# A minibinder against a Vibrio oxidoreductase FAD/NAD(P)-binding domain

The target is the oxidoreductase FAD/NAD(P)-binding domain-containing protein from Vibrio sp. 99-8-1.

Target sequence: MPCSNRFQIEQNLFSKDQQTLVHAVRHFEDLVYQNEINQLLSKHPGKFKYVPIVSRETIDGMLSGRIPQLLNNRELEKAACLQLNKDQSFIYLCGNPDMVKSTSTTLNQLGFQKHRRSKTGHFSSENYWERKA

Starting binder: QRRTPFVAFDRSEGPPWPPNGPSEAARRRQFKMFARLAARAFVDLGHYEPALAILRAARRLLPDDPALIRQLEEIARR

This is the structural model for those sequences.
């Protein structure tokens, strides 16, 4: 569920300690273990936000589209009830090579740098598999 | 990292999927990774384990990988 309204945002009711899990799938049926997630949400009000995305269906109250677009148009931040912040957020990307590449490029354009051993950054990534030629 | 985790776990983009949807192996891998990542995100609410959630997600794609099993057991002992 998105933030209840802008009044909560203006009052800064969202915790800076909020942990966020964005889960993007193609179809609604791919959203599994929803009962477990909802149980955990109820135990940690204001501390954990789950943001589902169903890219190939339009479902009331649910994001659609792709993560790079949703970062650029700020809809992902709105749904997560937070603003990504280089000082306060660390972003973990888990996906196929194309998702990781496109989201990393978008994050770079938004001013975030990939975390490297030689230089502290703001996001890291895990590819599900290696890109093939 | 003292910064709060924001995890983007994407199962909507991939290599060519089978015509009838992802293969059973690919579906099981992705579902297992989500289930493990979700469980670890909640563990992160009270413990410093974002890497454990990631490792468990990888374990589900590779369930017979002895190194992933060992790493998960080592962290779980804490």
């Amino acid at each position: 569920m998105p933030c209840s309204n802008r009044f909560q945002i203006e009052q800064n009711l969202f915790s800076k300690d909020q942990q966020t899990l964005v889960h993007a799938v193609r179809h609604f049926e791919d959203l599994v273990y929803q009962n477990e997630i909802n149980q955990l949400l109820s135990k940690h009000p204001g501390k954990f936000k789950y943001v589902p995305i169903v890219s190939r269906e339009t479902i009331d109250g649910m994001l659609s589209g792709r993560i790079p677009q949703l970062l650029n148009n700020r809809e992902l931040e709105k749904a997560a009830c937070l603003q990504l912040n280089k000082d306060q957020s660390f972003i973990y990307l888990c996906g196929n090579p194309d998702m990781v590449k496109s989201t990393s490029t978008t994050l770079n354009q938004l001013g975030f740098q990939k975390h490297r051993r030689s230089k502290t950054g703001h996001f890291s990534s895990e590819n599900y598999w290696e890109r093939k030629a | 990292q003292r910064r709060t985790p924001f995890v983007a776990f994407d199962r909507s983009e991939g290599p060519p999927w089978p015509p009838n949807g992802p293969s059973e192996a690919a579906r099981r891998r992705q579902f297992k990774m989500f289930a493990r990542l979700a469980a670890r995100a909640f563990v992160d609410l009270g413990h410093y384990e974002p890497a454990l959630a990631i490792l468990r997600a990888a374990r589900r794609l590779l369930p017979d990988d002895p190194a992933l099993i060992r790493q998960l057991e080592e962290i779980a002992r804490r």

All structures and binding outcomes here are computed predictions, with no experimental measurements behind them.

## The second helix and the N-terminus

Introduced into the starting binder, I54V is predicted to be neutral for binding. I54, in the second helix, packs against target Y92 and E126, whereas the shorter valine makes no lasting contact, suggesting that this packing contributes little. The starting design remains the running best.

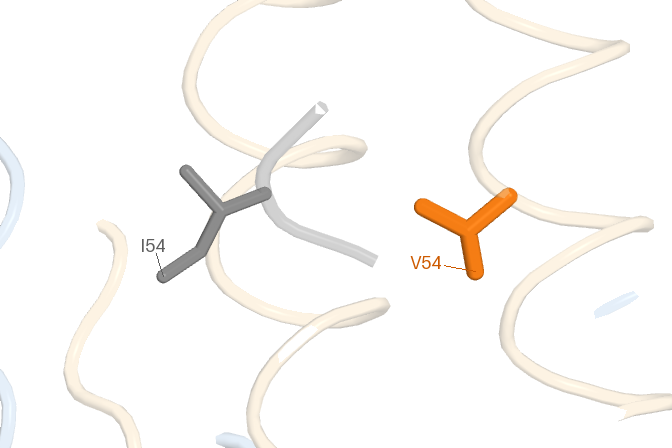
I54V is shown with the old binder overlaid on the new pose, the old side chain gray and the new one orange; target residues, blue in the close-ups, are too distant to appear here. Only one of the repeated predictions is pictured each time, with dashes for its possible hydrogen bonds; the text follows the consensus of the predictions, so the two can differ.

The next candidate carries R2P, and its predicted affinity rises sharply. Neither residue holds a steady target contact. Elsewhere, binder G14 gains a backbone hydrogen bond to target R26, Q30 replaces F31 against target V32, and R27 loses its salt bridge to target D30. These changes do not readily explain so large a gain, though proline may stiffen the segment leading into the binder's strand. R2P is carried forward.

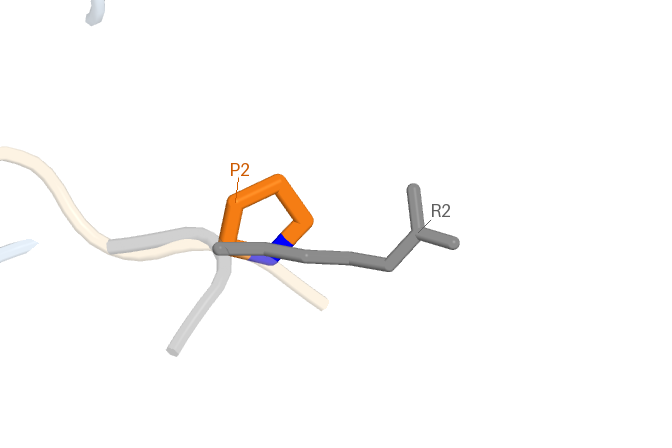
R2P is shown with no target residue near enough to draw.

## The paired strand

D10E is a strongly affinity-reducing swap in the model. D10 ends the binder's strand, pairing with the backbone of target C94 and packing on M99. Glutamate keeps both and reaches target A24, N96 and R66, forming a salt bridge with R66. However, binder E13 loses its own bonds to R66 and N96, so the longer acid may simply displace a neighbor.

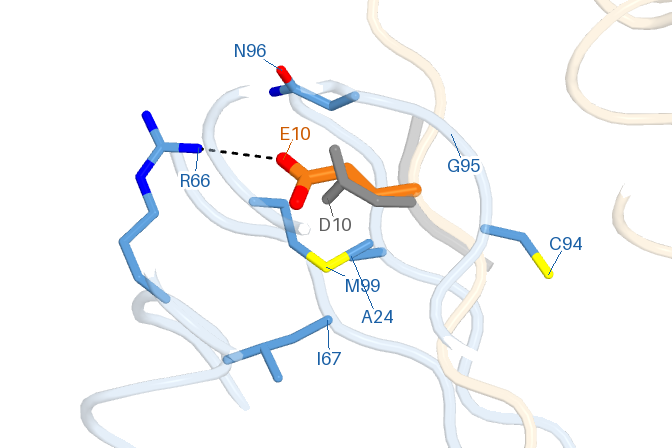
D10E is shown with target A24, R66, C94, N96 and M99.

F6Y greatly weakens predicted affinity. F6 sits on the strand in a hydrophobic pocket formed by target T20, V22, L76, L82, L84 and I91. Tyrosine preserves the backbone pairing but loses V22 and L76, probably because its hydroxyl is poorly accommodated among nonpolar side chains.

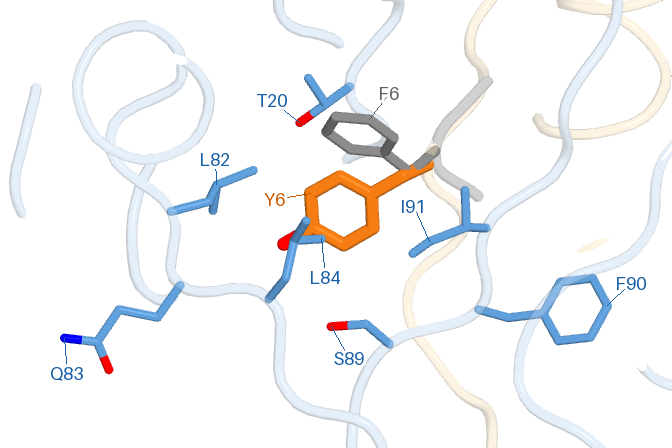
F6Y is shown with target T20, L82, L84 and I91.

Following V7I, the target is expected to be bound less well than by the running best. Both residues pair with the backbone of target T20 and V22 and pack on L21. Isoleucine also touches target Y92, but binder F42 loses contact with L21, suggesting that the extra bulk crowds the helix beside the strand.

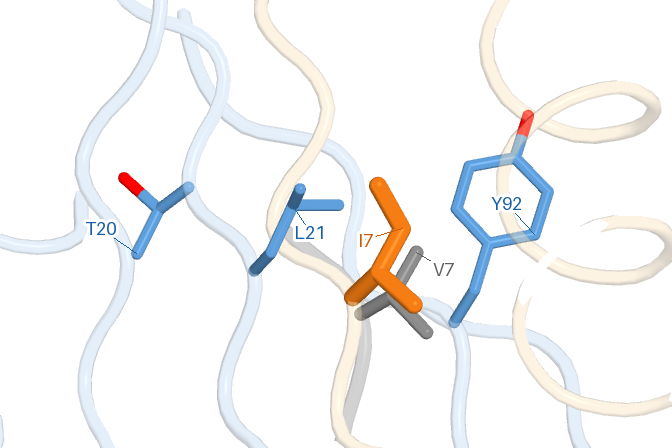
V7I is shown with target T20, L21 and Y92.

The D10T candidate is predicted to bind far worse. Threonine retains aspartate's contacts with target C94 and M99 and adds packing and a hydrogen bond at A24, while binder F42 and H47 lose target L21 and Q19, respectively. The local contacts do not explain the drop, although the lost charge or added branching may matter.

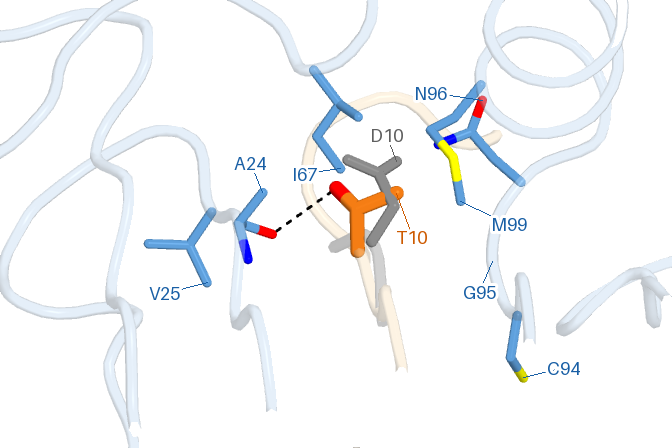
D10T is shown with target A24, C94 and M99.

## The loop after the strand

W17M is a setback for predicted binding. W17 only grazes target R26, and methionine has no steady contact. With so little direct interaction at stake, the large ring may serve to shape the binder's loop.

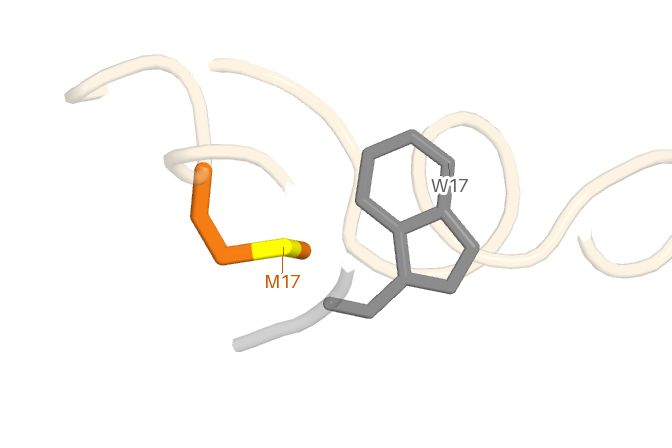
W17M is shown with the old binder overlaid on the new pose and no target residue in range.

With P22R, modelled affinity rises. Proline makes no sustained contact from this loop position, whereas arginine packs on target E29 and forms salt bridges with E29 and D30. Binder W17 also packs on target R26 and hydrogen-bonds to E130. A long, positive side chain appears to complement this acidic patch, and the running best now carries R2P and P22R.

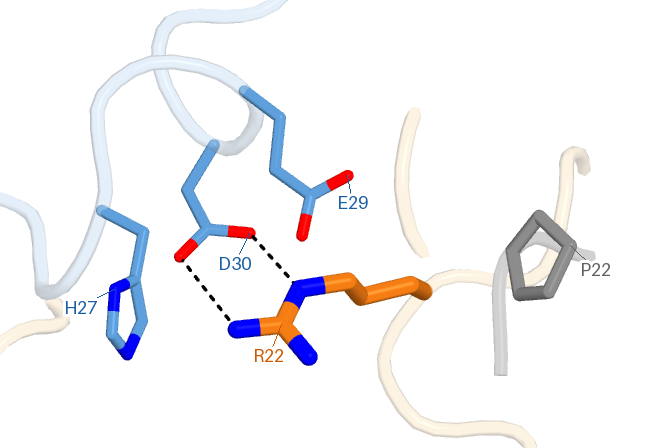
P22R is shown with target H27, E29 and D30, the old binder overlaid on the new pose.

E13R is predicted to reduce affinity. E13, early in the loop, forms a salt bridge with target R66 and a backbone hydrogen bond to N96. Arginine gives up both and places a positive charge beside R66, a likely repulsion that its new hydrogen bond to target S102 does not appear to offset.

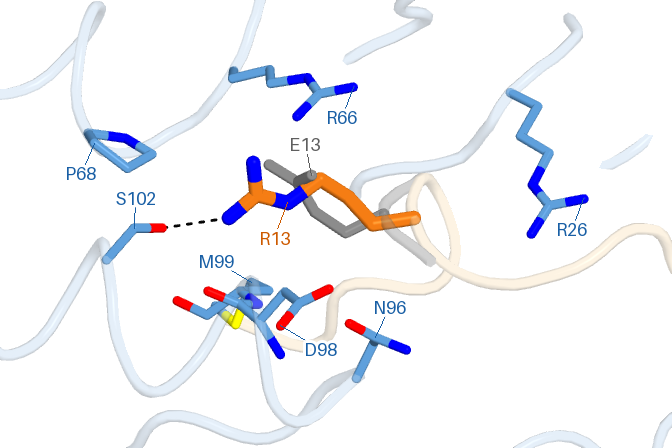
E13R is shown with target R26, R66, N96, M99 and S102.

## The second helix and the start of the strand

I54Y weakens computed affinity by a wide margin. In the running best, I54 packs on target L40. Tyrosine extends this to F48, while binder W17 loses its hydrogen bond to target E130. Since valine was tolerated in the starting design, the position may accept a smaller aliphatic residue more easily than a bulky ring.

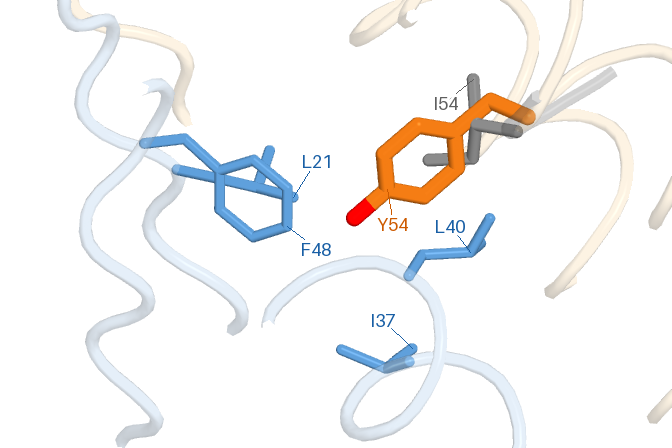
I54Y is shown with target L21, I37, L40 and F48.

After P5H, the target should be bound less tightly, according to the model. Histidine keeps proline's backbone bond to target T20 but loses the packing on Q19 and Y92. Binder R3 also releases target Q88, S89 and G121, suggesting that proline helps position this end of the strand.

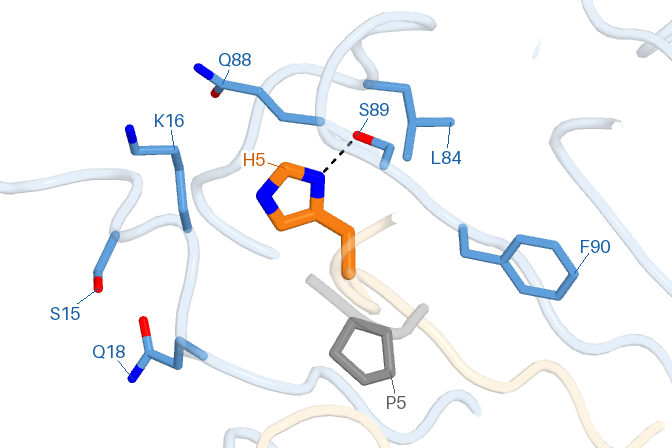
P5H is shown with target S15, K16, Q18, Q88, S89 and F90.

## Loop prolines and the end of the strand

For the P19A candidate, predicted binding is much worse. P19 has no steady target contact, and alanine only brushes target R26. The binder nevertheless shifts its pose, with F9 losing target H23 and D10 losing A24 and I67. Proline may act indirectly by restraining the loop.

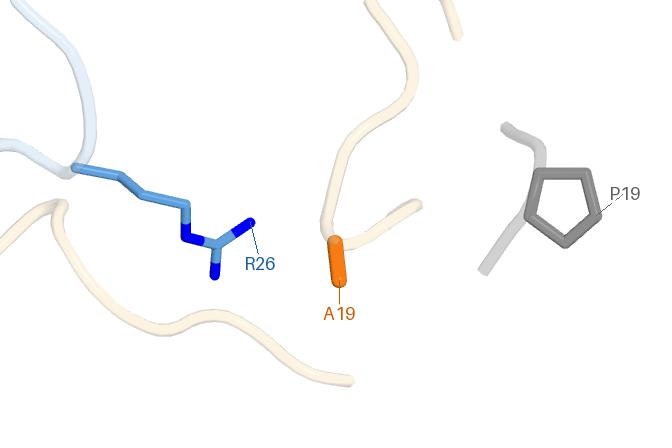
P19A is shown with target R26, the old binder overlaid on the new pose.

D10Y is a major setback for modelled binding. Aspartate here packs on target A24, I67 and M99 and pairs with C94, whereas tyrosine makes only glancing contact with A24 and C94. Binder R11 also loses its salt bridge to target E130. Taken with the glutamate and threonine results, this suggests that the site needs aspartate's combination of short length, shape and charge.

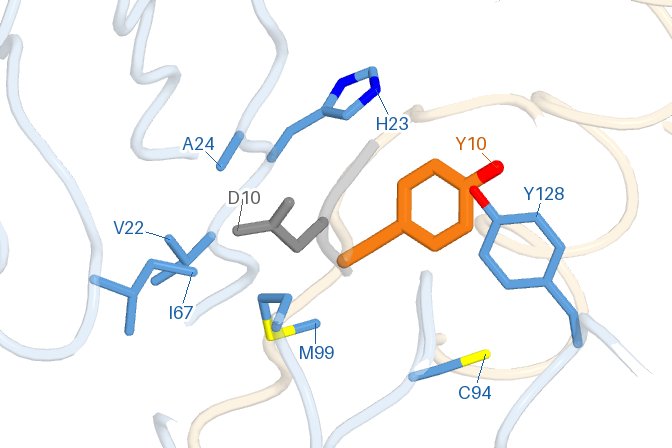
D10Y is shown with target A24, I67, C94 and M99.

When the binder carries F9W, its predicted affinity falls steeply. F9 lies on the strand against target H23, C94 and Y128. Tryptophan keeps the backbone pairing but loses Y128. The adjoining loop also loses the salt bridge from R11 to target E130 and the backbone bonds from E13 and P15 to target R26, so the larger ring may disturb how the loop is seated.

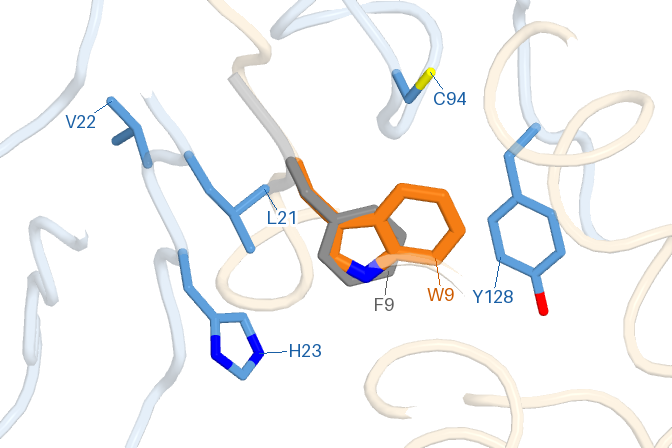
F9W is shown with target H23, C94 and Y128.

P18Q is strongly affinity-reducing in the predicted complex. P18 makes only marginal contact with target R131, and glutamine makes none that persists. Neighboring W17 loses its packing on target R26 and D30, again consistent with a proline holding the loop in shape.

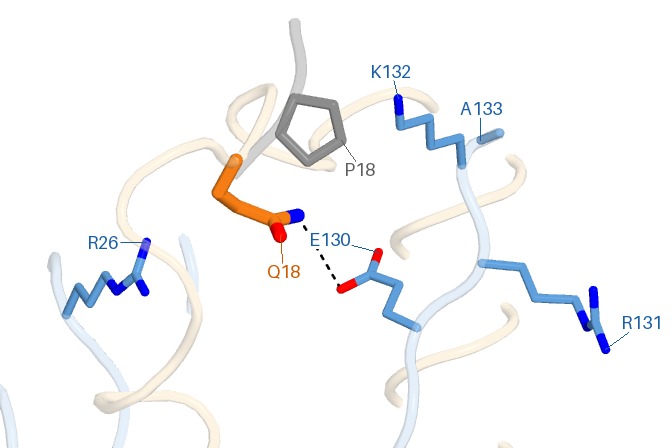
P18Q is shown with target R26, E130 and R131.

## The first helix and the adjacent strand

A38L weakens predicted affinity. A38, in the first helix, packs on target L21, and leucine additionally reaches Q19 and F48. However, binder F31, F34 and A53 lose contact with target I37, Y50 and H44, respectively. The larger side chain may wedge the helices away from the surface.

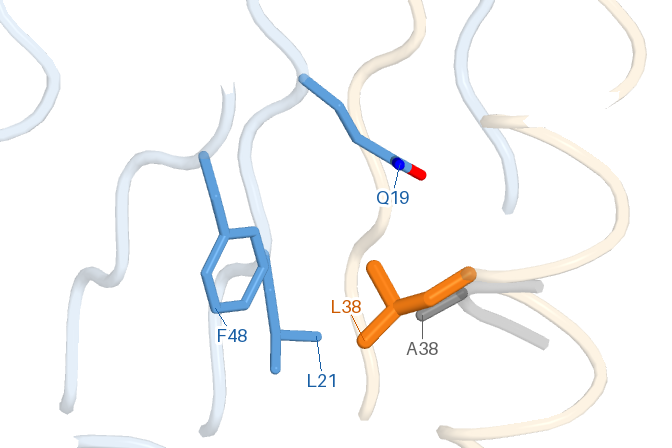
A38L is shown with target Q19, L21 and F48.

Following A41W, the target is expected to be bound far more weakly. Alanine rests on target Y92, whereas tryptophan packs on I37, L40 and F48. The pose shifts, and the loop loses bonds to target R26 and E130. This face of the helix probably lacks room for so large a ring.

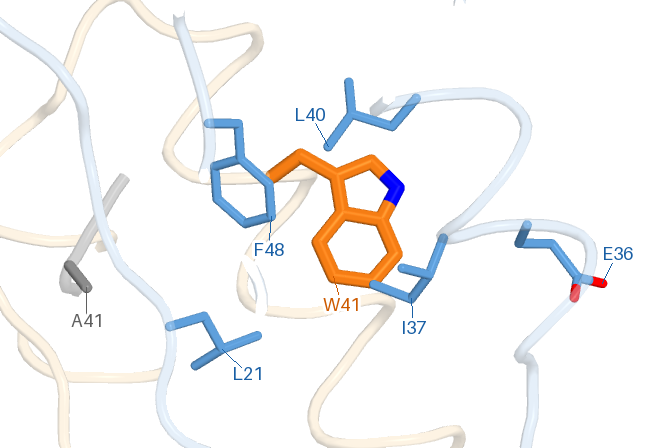
A41W is shown with target I37, L40 and F48, the old binder overlaid on the new pose.

The F9Y candidate binds worse in the model. Like tryptophan, tyrosine keeps target H23 and C94 but loses Y128, along with the same loop bonds to R26 and E130. The penalty is smaller, consistent with a site that fits phenylalanine closely and tolerates an added hydroxyl better than a second ring.

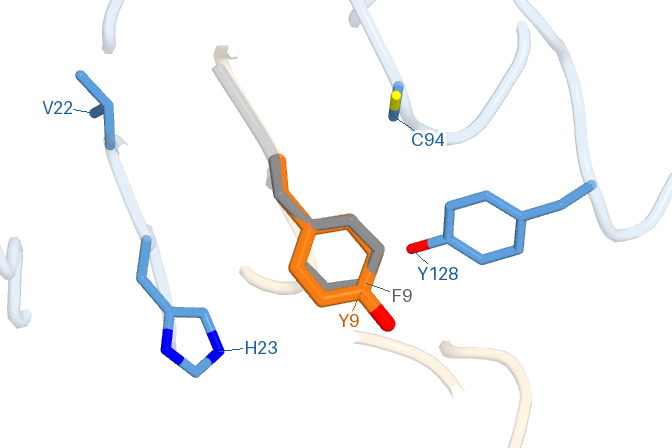
F9Y is shown with target V22, H23, C94 and Y128.

## What the predictions favor

The best design overall carries R2P and P22R. It is predicted to bind far better than the starting binder, and its interface is modelled with confidence.

Final binder: QPRTPFVAFDRSEGPPWPPNGRSEAARRRQFKMFARLAARAFVDLGHYEPALAILRAARRLLPDDPALIRQLEEIARR

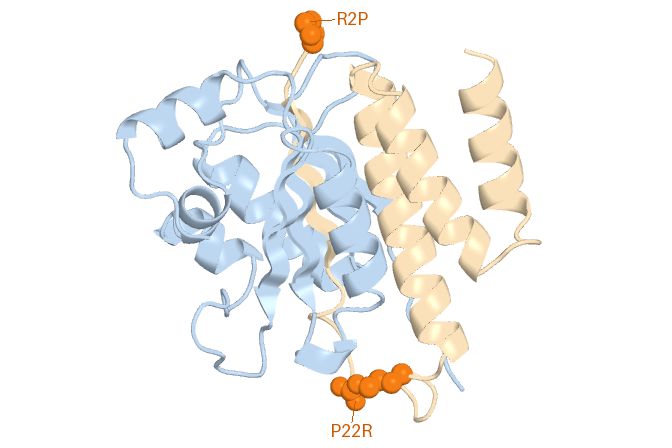
The final complex is shown with the target pale blue, the binder pale orange and the side chains that differ from the start as orange spheres.

The predictions favor a binder strand, T4 to D10, that pairs with the target's backbone along T20 to A24 on one side and Q88 to C94 on the other. Its preferred side chains are proline at 5, phenylalanine in the hydrophobic pocket at 6, valine at 7, phenylalanine against target Y128 at 9 and aspartate at 10.

In the loop, they favor complementary charges, with E13 facing target R66 and R22 facing target E29 and D30. W17, P18 and P19 are best retained, and proline is preferred to arginine at position 2, although these prolines make little direct contact. On the helices, the models prefer alanine at 38 and 41 and a modest aliphatic residue at 54.

The changes to avoid are hydroxyls on the rings at 6 and 9, a positive charge near target R66, loss of the prolines at 18 and 19, and extra bulk along the strand or on the helix faces. Several such swaps add local contacts yet lower predicted affinity.